Client: How does a binder grip a helical surface where acidic side chains lie among alanines and larger nonpolar residues? My target is a YARHG domain-containing protein from Hyphomicrobiales, possibly just one domain of it.

Target: MPRLLMISLCLSLSTAPAFAQALCDEMWAERNAIYFDAGYCFKTTRAKAAFGDNADCRYDNIADVPLTARNRADIADILQRERSAGCPR

Starting nanobody: QVQLVESGGGLVQAGGSLRLSCVVSGSTDNADAYGWYRQAPGKQRELVAAIFGESVIYYVDSVKGRFTISKDNAKKTVYLQMNSLKPEDTADYFCNLKFRRSGGLDVWGQGTQVTVSS

The two are predicted to dock like this:
């Protein structure tokens, strides 16, 4: 009986996602702002809703988006921080 | 050294408006993002609005159409115009600057309290 109660308490300790979620949402917005500024036409509902429903986008194919070297470096850095934080994709 | 000072908070009735200001001292030349965050009692700090780079504006869903972020580069000031305020907007509001090239350096102000009464 007492060992089964310890298992239930361990499940409660895994609930620190709110801090990680807030950080992940920031990094998601920052990364997608770079794609938005470069004219990418978003595919997901979340990104479309956040950045004006593709009203003024120009590039449907991500390979055609005119990312600068700085853009690519920034995106890579943000993606690394998302991975390190365990952010969902 | 970059420092941020928020002002313009206070007590306001629901449906009212406030304008927050964030004055930046120090260099903003390499700033990658300007943001307004809020933290209600017992809750995590959350992003409210941001300017990424020079002009890419982002709002969280709960404030779209009610809040407007802007900046004045000459005054080195970031604004948050808050209209149609609701009791749920009650929080400490914080200004933030991010400098990516400095290893993701974040600079925070001390905050300004906004209280919305019904």
């Amino acid at each position: 009986m007492p060992r089964l109660l310890m298992i239930s308490l361990c499940l409660s300790l895994s609930t620190a996602p709110a801090f990680a979620q807030a950080l992940c949402d920031e990094m998601w917005a920052e990364r997608n702002a770079i794609y938005f500024d470069a004219g990418y036409c978003f595919k997901t509902t979340r990104a479309k809703a956040a950045f004006g429903d593709n009203a003024d986008c120009r590039y449907d194919n991500i390979a055609d988006v005119p990312l600068t070297a700085r853009n690519r470096a920034d995106i890579a850095d943000i993606l690394q921080r998302e991975r390190s934080a365990g952010c969902p994709r | 050294q970059v420092q941020l000072v928020e002002s313009g908070g206070g007590l306001v009735q629901a449906g009212g408006s406030l304008r927050l200001s964030c004055v930046v001292s120090g260099s903003t030349d390499n700033a990658d993002a300007y943001g307004w965050y809020r933290q209600a009692p017992g809750k995590q700090r959350e992003l409210v609005a941001a300017i990424f780079g020079e002009s890419v504006i982002y709002y969280v869903d709960s404030v779209k159409g009610r809040f407007t972020i802007s900046k004045d580069n000459a005054k080195k000031t970031v604004y948050l115009q808050m209209n149609s305020l609701k009791p749920e907007d009650t929080a400490d509001y914080f200004c933030n600057l991010k400098f990516r090239r400095s290893g993701g350096l974040d600079v925070w102000g001390q905050g300004t309290q906004v209280t919305v009464s019904s």

Consultant: It has to cover nonpolar surface while accommodating those charges. All structures and binding changes here are computed, with no measurement to confirm them. Each trial alters the template, meaning the best design so far, and numbering is sequential along each chain, not by an antibody scheme.

Client: What does F52M do in the binder's CDR2?

Consultant: Predicted binding is greatly reduced. Phe52 rests against the target's Ala29, Glu30 and Ala33, whereas the methionine variant cannot be placed reliably. A flexible chain may substitute poorly for a flat ring.

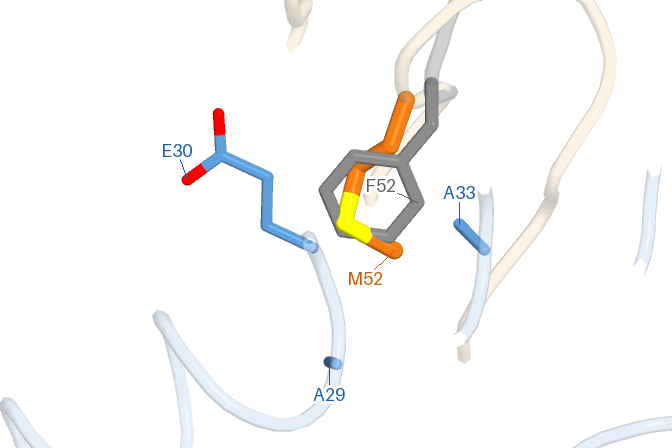
F52M is overlaid on the template's pose, with the old side chain gray, the new one orange and target Ala29, Glu30 and Ala33 blue. Dashes in these pictures mark polar contacts in a single prediction; the description keeps to bonds found in a majority of the models.

Client: And R101G, in CDR3?

Consultant: It is inferior by the score. Arg101 sits near the target's like-charged Arg70, and glycine makes no lasting contact. However, the binder shifts, bringing its Asp32 near target Glu30 and its Asp106 near target Glu26. These repulsions may outweigh the one removed.

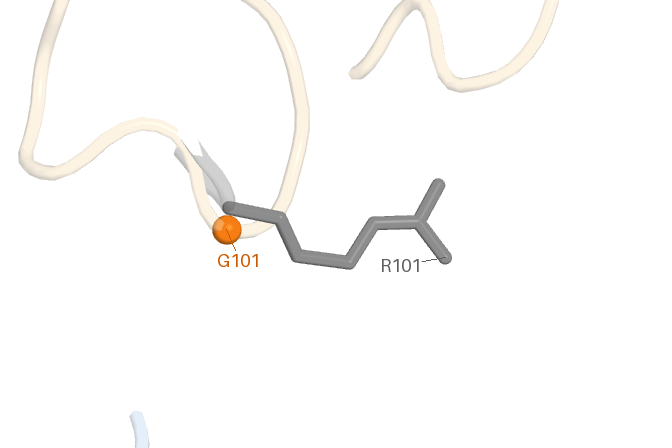
R101G is shown with the template overlaid on the new pose and no target residue near enough to draw.

Client: How does F52L fare?

Consultant: The calculation strongly disfavors it. Leucine is nonpolar too, yet no dependable pose emerges, suggesting that hydrophobicity alone cannot replace the ring.

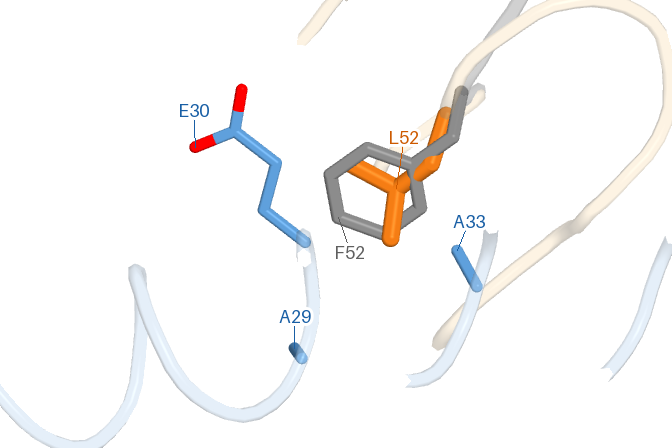
F52L is overlaid on the template's pose beside target Ala29, Glu30 and Ala33.

Client: What about F52S?

Consultant: It is predicted to be damaging, and the binder's placement becomes uncertain. Small, polar serine probably leaves the surface beneath the ring uncovered.

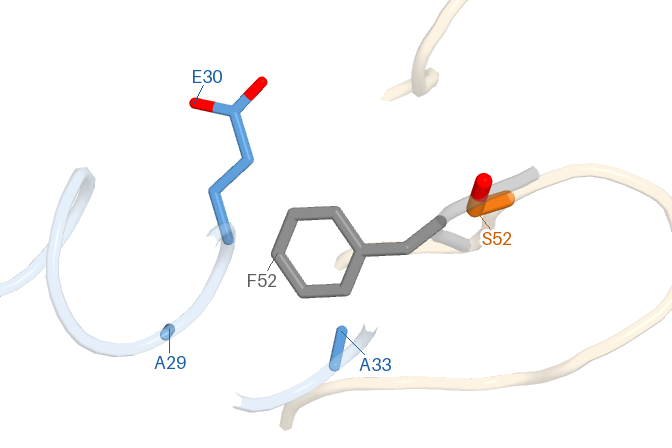
F52S appears in the template's pose with target Ala29, Glu30 and Ala33.

Client: And F52G?

Consultant: Predicted binding is reduced, again without a trustworthy pose. Glycine removes the side chain altogether, and the contacts do not explain why it and serine cost less than methionine or leucine.

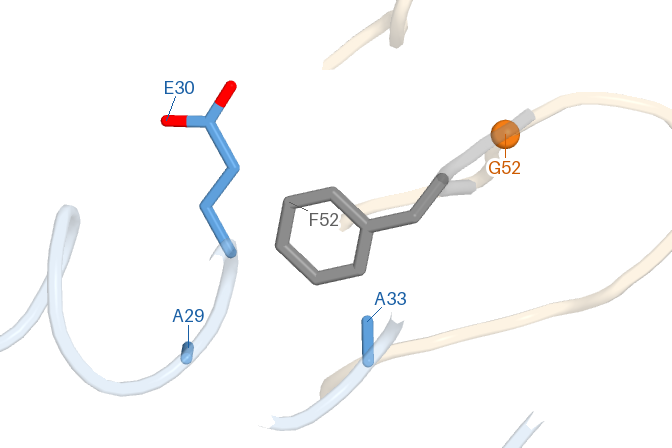
F52G is laid onto the template's pose near target Ala29, Glu30 and Ala33.

Client: What happens next door with G53L?

Consultant: The calculation favors it, and it enters the template. Glycine has no steady partner, while leucine reaches the target's Ile34 and Asp37. The gain plausibly comes from burying more surface, particularly the nonpolar isoleucine.

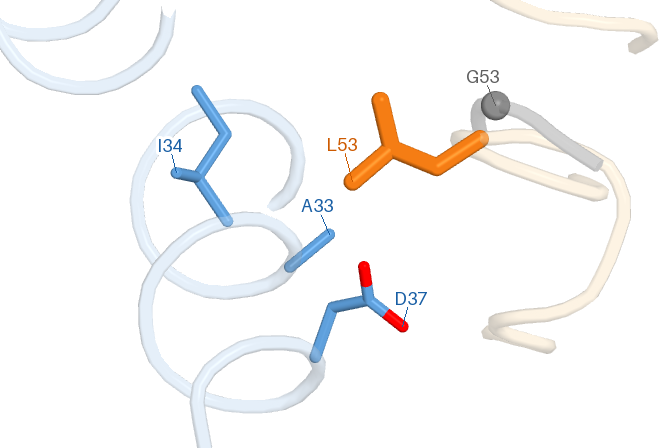
G53L is shown with target Ala33, Ile34 and Asp37.

Client: How does F52Y compare with that template?

Consultant: It is predicted to be tolerated, though Phe52 stays. Tyrosine covers the same target residues, Ala29, Glu30 and Ala33, which supports a need for an aromatic ring. The binder's Arg100 also gains a salt bridge to target Asp77, with no evident net benefit.

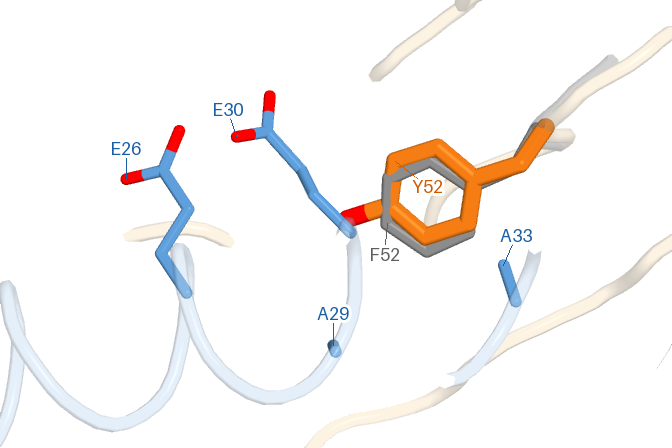
F52Y is shown with target Glu26, Ala29, Glu30 and Ala33.

Client: What about reversing a CDR1 charge with D32R?

Consultant: Predicted binding is essentially unchanged, so Asp32 remains. In this template it forms a salt bridge with target Arg70. Arginine instead pairs with target Glu30 but approaches target Arg81. Meanwhile, the binder's Arg100 loses its own Glu30 bridge and lies against Arg70, so gains and losses may cancel.

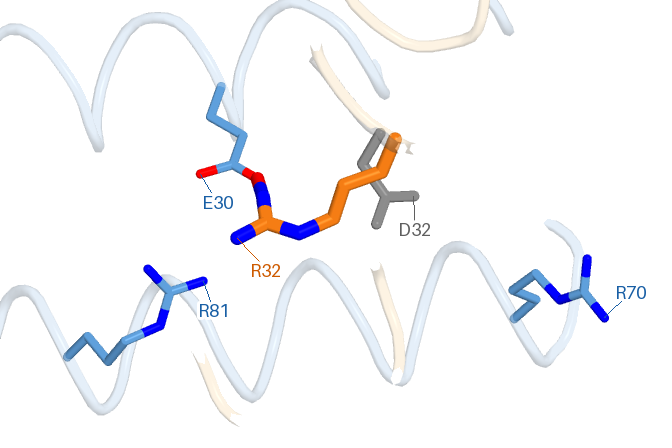
D32R is shown with target Glu30, Arg70 and Arg81.

Client: What does Y58S do in CDR2?

Consultant: It is far inferior by the score. Tyr58 lies against the target's Ala29, Ala50 and Phe51, a nonpolar patch that serine is probably too small and polar to cover. The variant has no convincing pose.

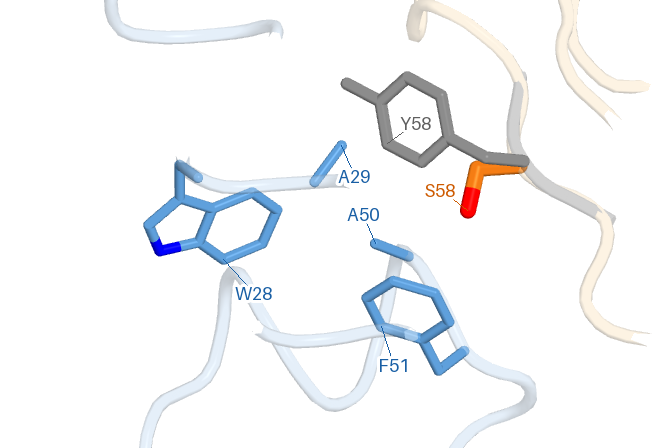
Y58S is overlaid on the template's pose with target Trp28, Ala29, Ala50 and Phe51.

Client: And V56L, in the same loop?

Consultant: This mutation is predicted to be highly damaging. Val56 nestles among the target's Ala33, Phe36, Asp37 and Phe51, but with leucine the binding geometry is unresolved. The space may suit a short, beta-branched side chain and exclude a longer one.

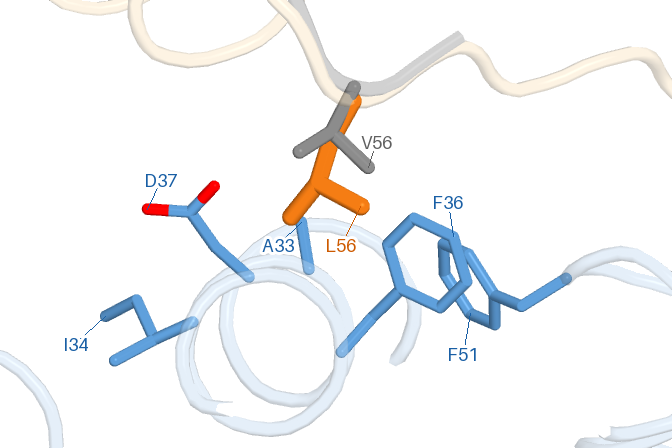
V56L appears in the template's pose with target Ala33, Ile34, Phe36, Asp37 and Phe51.

Client: What comes of F52R?

Consultant: Predicted binding is sharply reduced. Arginine could in principle pair with target Glu30, but no credible pose supports that. A charged group probably suits the neighboring alanines much less than the ring does.

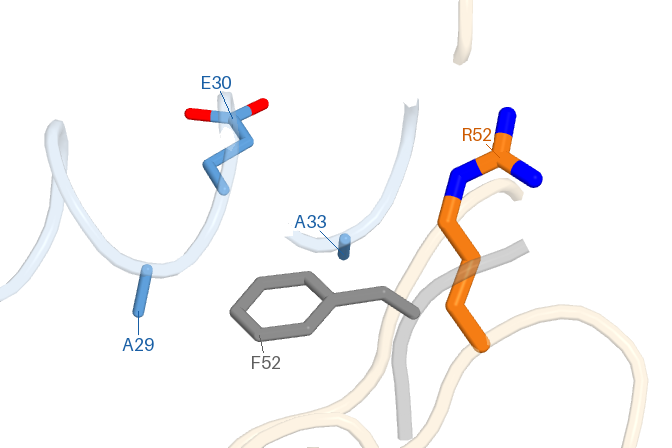
F52R is overlaid on the template's pose beside target Ala29, Glu30 and Ala33.

Client: How about K98R, in CDR3?

Consultant: It is superior by the score and joins Leu53 in the template. Lysine forms a salt bridge with target Glu26, while arginine engages both Glu26 and Glu30, presumably because its broad guanidinium group can span them. The binder's Arg100 also picks up a bridge to target Asp77, which may contribute.

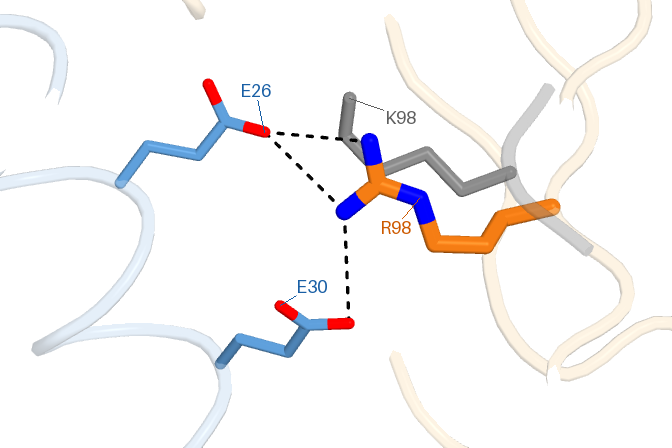
K98R is shown with target Glu26 and Glu30.

Client: What does R100M do, further along CDR3?

Consultant: It is heavily disfavored by the calculation. Arg100 forms salt bridges with the target's Glu30 and Asp77 and touches its Asp74 and Ile78, although target Arg81 is close. Methionine keeps only the Ile78 contact. Losing the charge pairing apparently costs much more than relieving the repulsion returns.

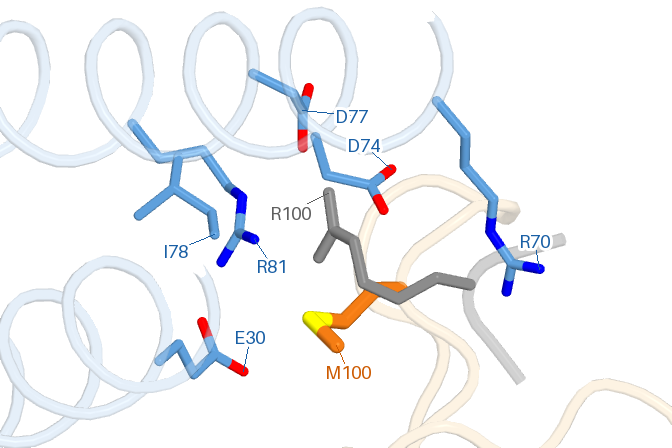
R100M is shown with target Glu30, Arg70, Asp74, Asp77, Ile78 and Arg81.

Client: And D32T, in CDR1?

Consultant: Predicted binding is reduced. The salt bridge to target Arg70 gives way to a hydrogen bond with target Glu30, and the binder moves. Its Arg100 loses the target's Glu30, Asp77 and Ile78 and nears Arg70, while its Asp106 approaches target Glu26. The harm may lie in this wider rearrangement.

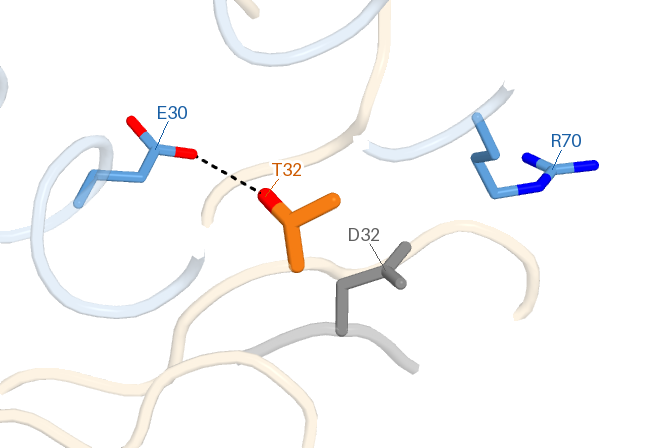
D32T is shown with target Glu30 and Arg70.

Client: How does F52V turn out?

Consultant: By the score it is greatly inferior, and its placement is unreliable. Valine is nonpolar but presumably cannot cover the target helix as the broad ring does.

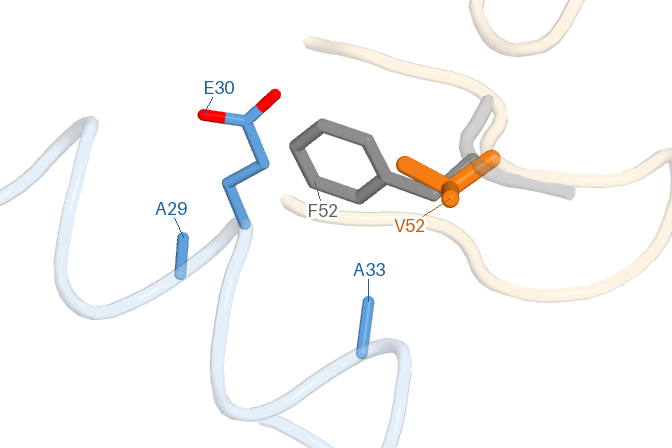
F52V is laid onto the template's pose near target Ala29, Glu30 and Ala33.

Client: What about Y58L?

Consultant: It is predicted to be severely damaging, with no well-defined pose. Like serine, leucine does not stand in for tyrosine against the target's Ala29, Ala50 and Phe51. Ring shape may matter, although neither trial separates the ring from its hydroxyl.

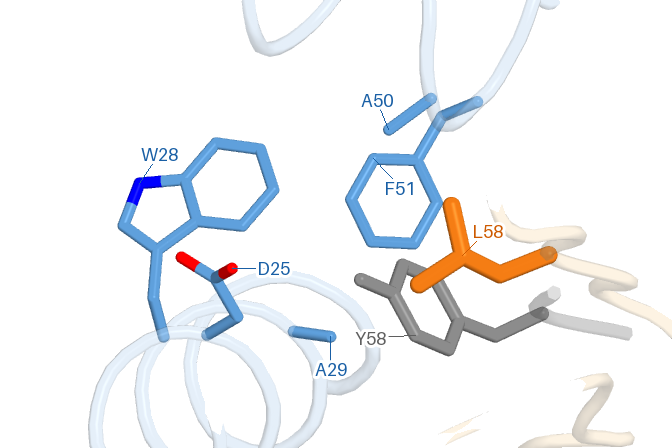
Y58L is shown with target Asp25, Trp28, Ala29, Ala50 and Phe51.

Client: And R101F, in CDR3?

Consultant: Predicted binding is improved, and the mutation is kept. Arg101 presses against the target's like-charged Arg70. Phenylalanine instead meets the target's Glu30, Ile34, Asp74 and Ile78, and its backbone hydrogen-bonds to target Arg81. The binder's Ser102 gains a hydrogen bond to Asp74. Covering the isoleucines plausibly helps offset a cost at binder Arg100, which loses Glu30, Asp77 and Ile78 and approaches Arg70.

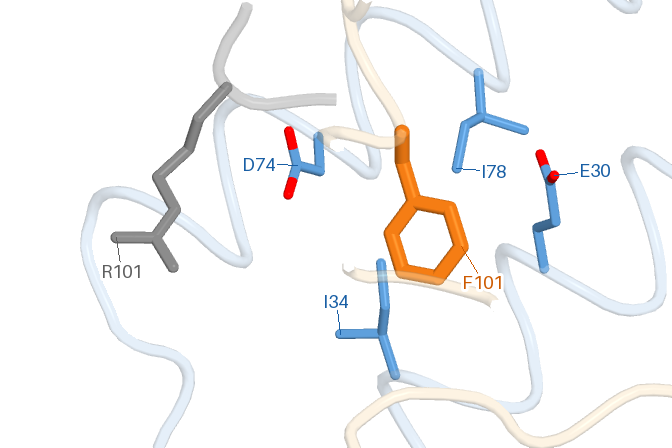
R101F is shown with the template overlaid on the new pose, beside target Glu30, Ile34, Asp74 and Ile78.

Client: Which design is best overall?

Consultant: The one combining G53L, K98R and R101F. It is far superior to the start by the score, and its interface is modelled with confidence.

Final sequence: QVQLVESGGGLVQAGGSLRLSCVVSGSTDNADAYGWYRQAPGKQRELVAAIFLESVIYYVDSVKGRFTISKDNAKKTVYLQMNSLKPEDTADYFCNLRFRFSGGLDVWGQGTQVTVSS

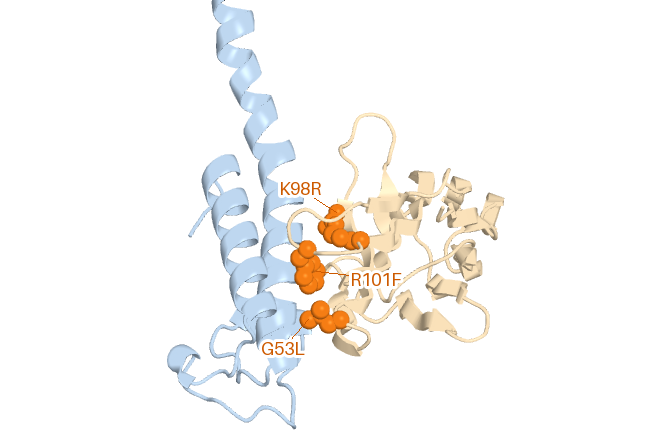
The whole final complex shows the target in pale blue and the binder in pale orange, with the G53L, K98R and R101F side chains as orange spheres.

Client: So what does this target want from a binder?

Consultant: The predictions favor a closely fitted CDR2 over the target's alanine-rich surface: an aromatic ring at binder position 52, leucine at 53, valine at 56 and tyrosine at 58. In CDR3, they favor Phe101 against the target's Ile34 and Ile78.

Around this core, they favor matched charges. The binder's Arg98 pairs with target Glu26 and Glu30, its Arg100 ends up paired with target Asp74, and its Asp32 pairs with target Arg70, though arginine is tolerated at 32. In the framework, Tyr37 hydrogen-bonds to target Glu26, Lys64 to the backbone of target Ala49, and Gln44 touches target Phe19, but no trial tests their importance.

The predictions argue against nonaromatic residues at binder position 52, serine or leucine at 58, leucine at 56, methionine at 100 and threonine at 32. They also disfavor trimming Arg101 to glycine: at that position, removing a repulsion appears to pay when the replacement makes contacts of its own.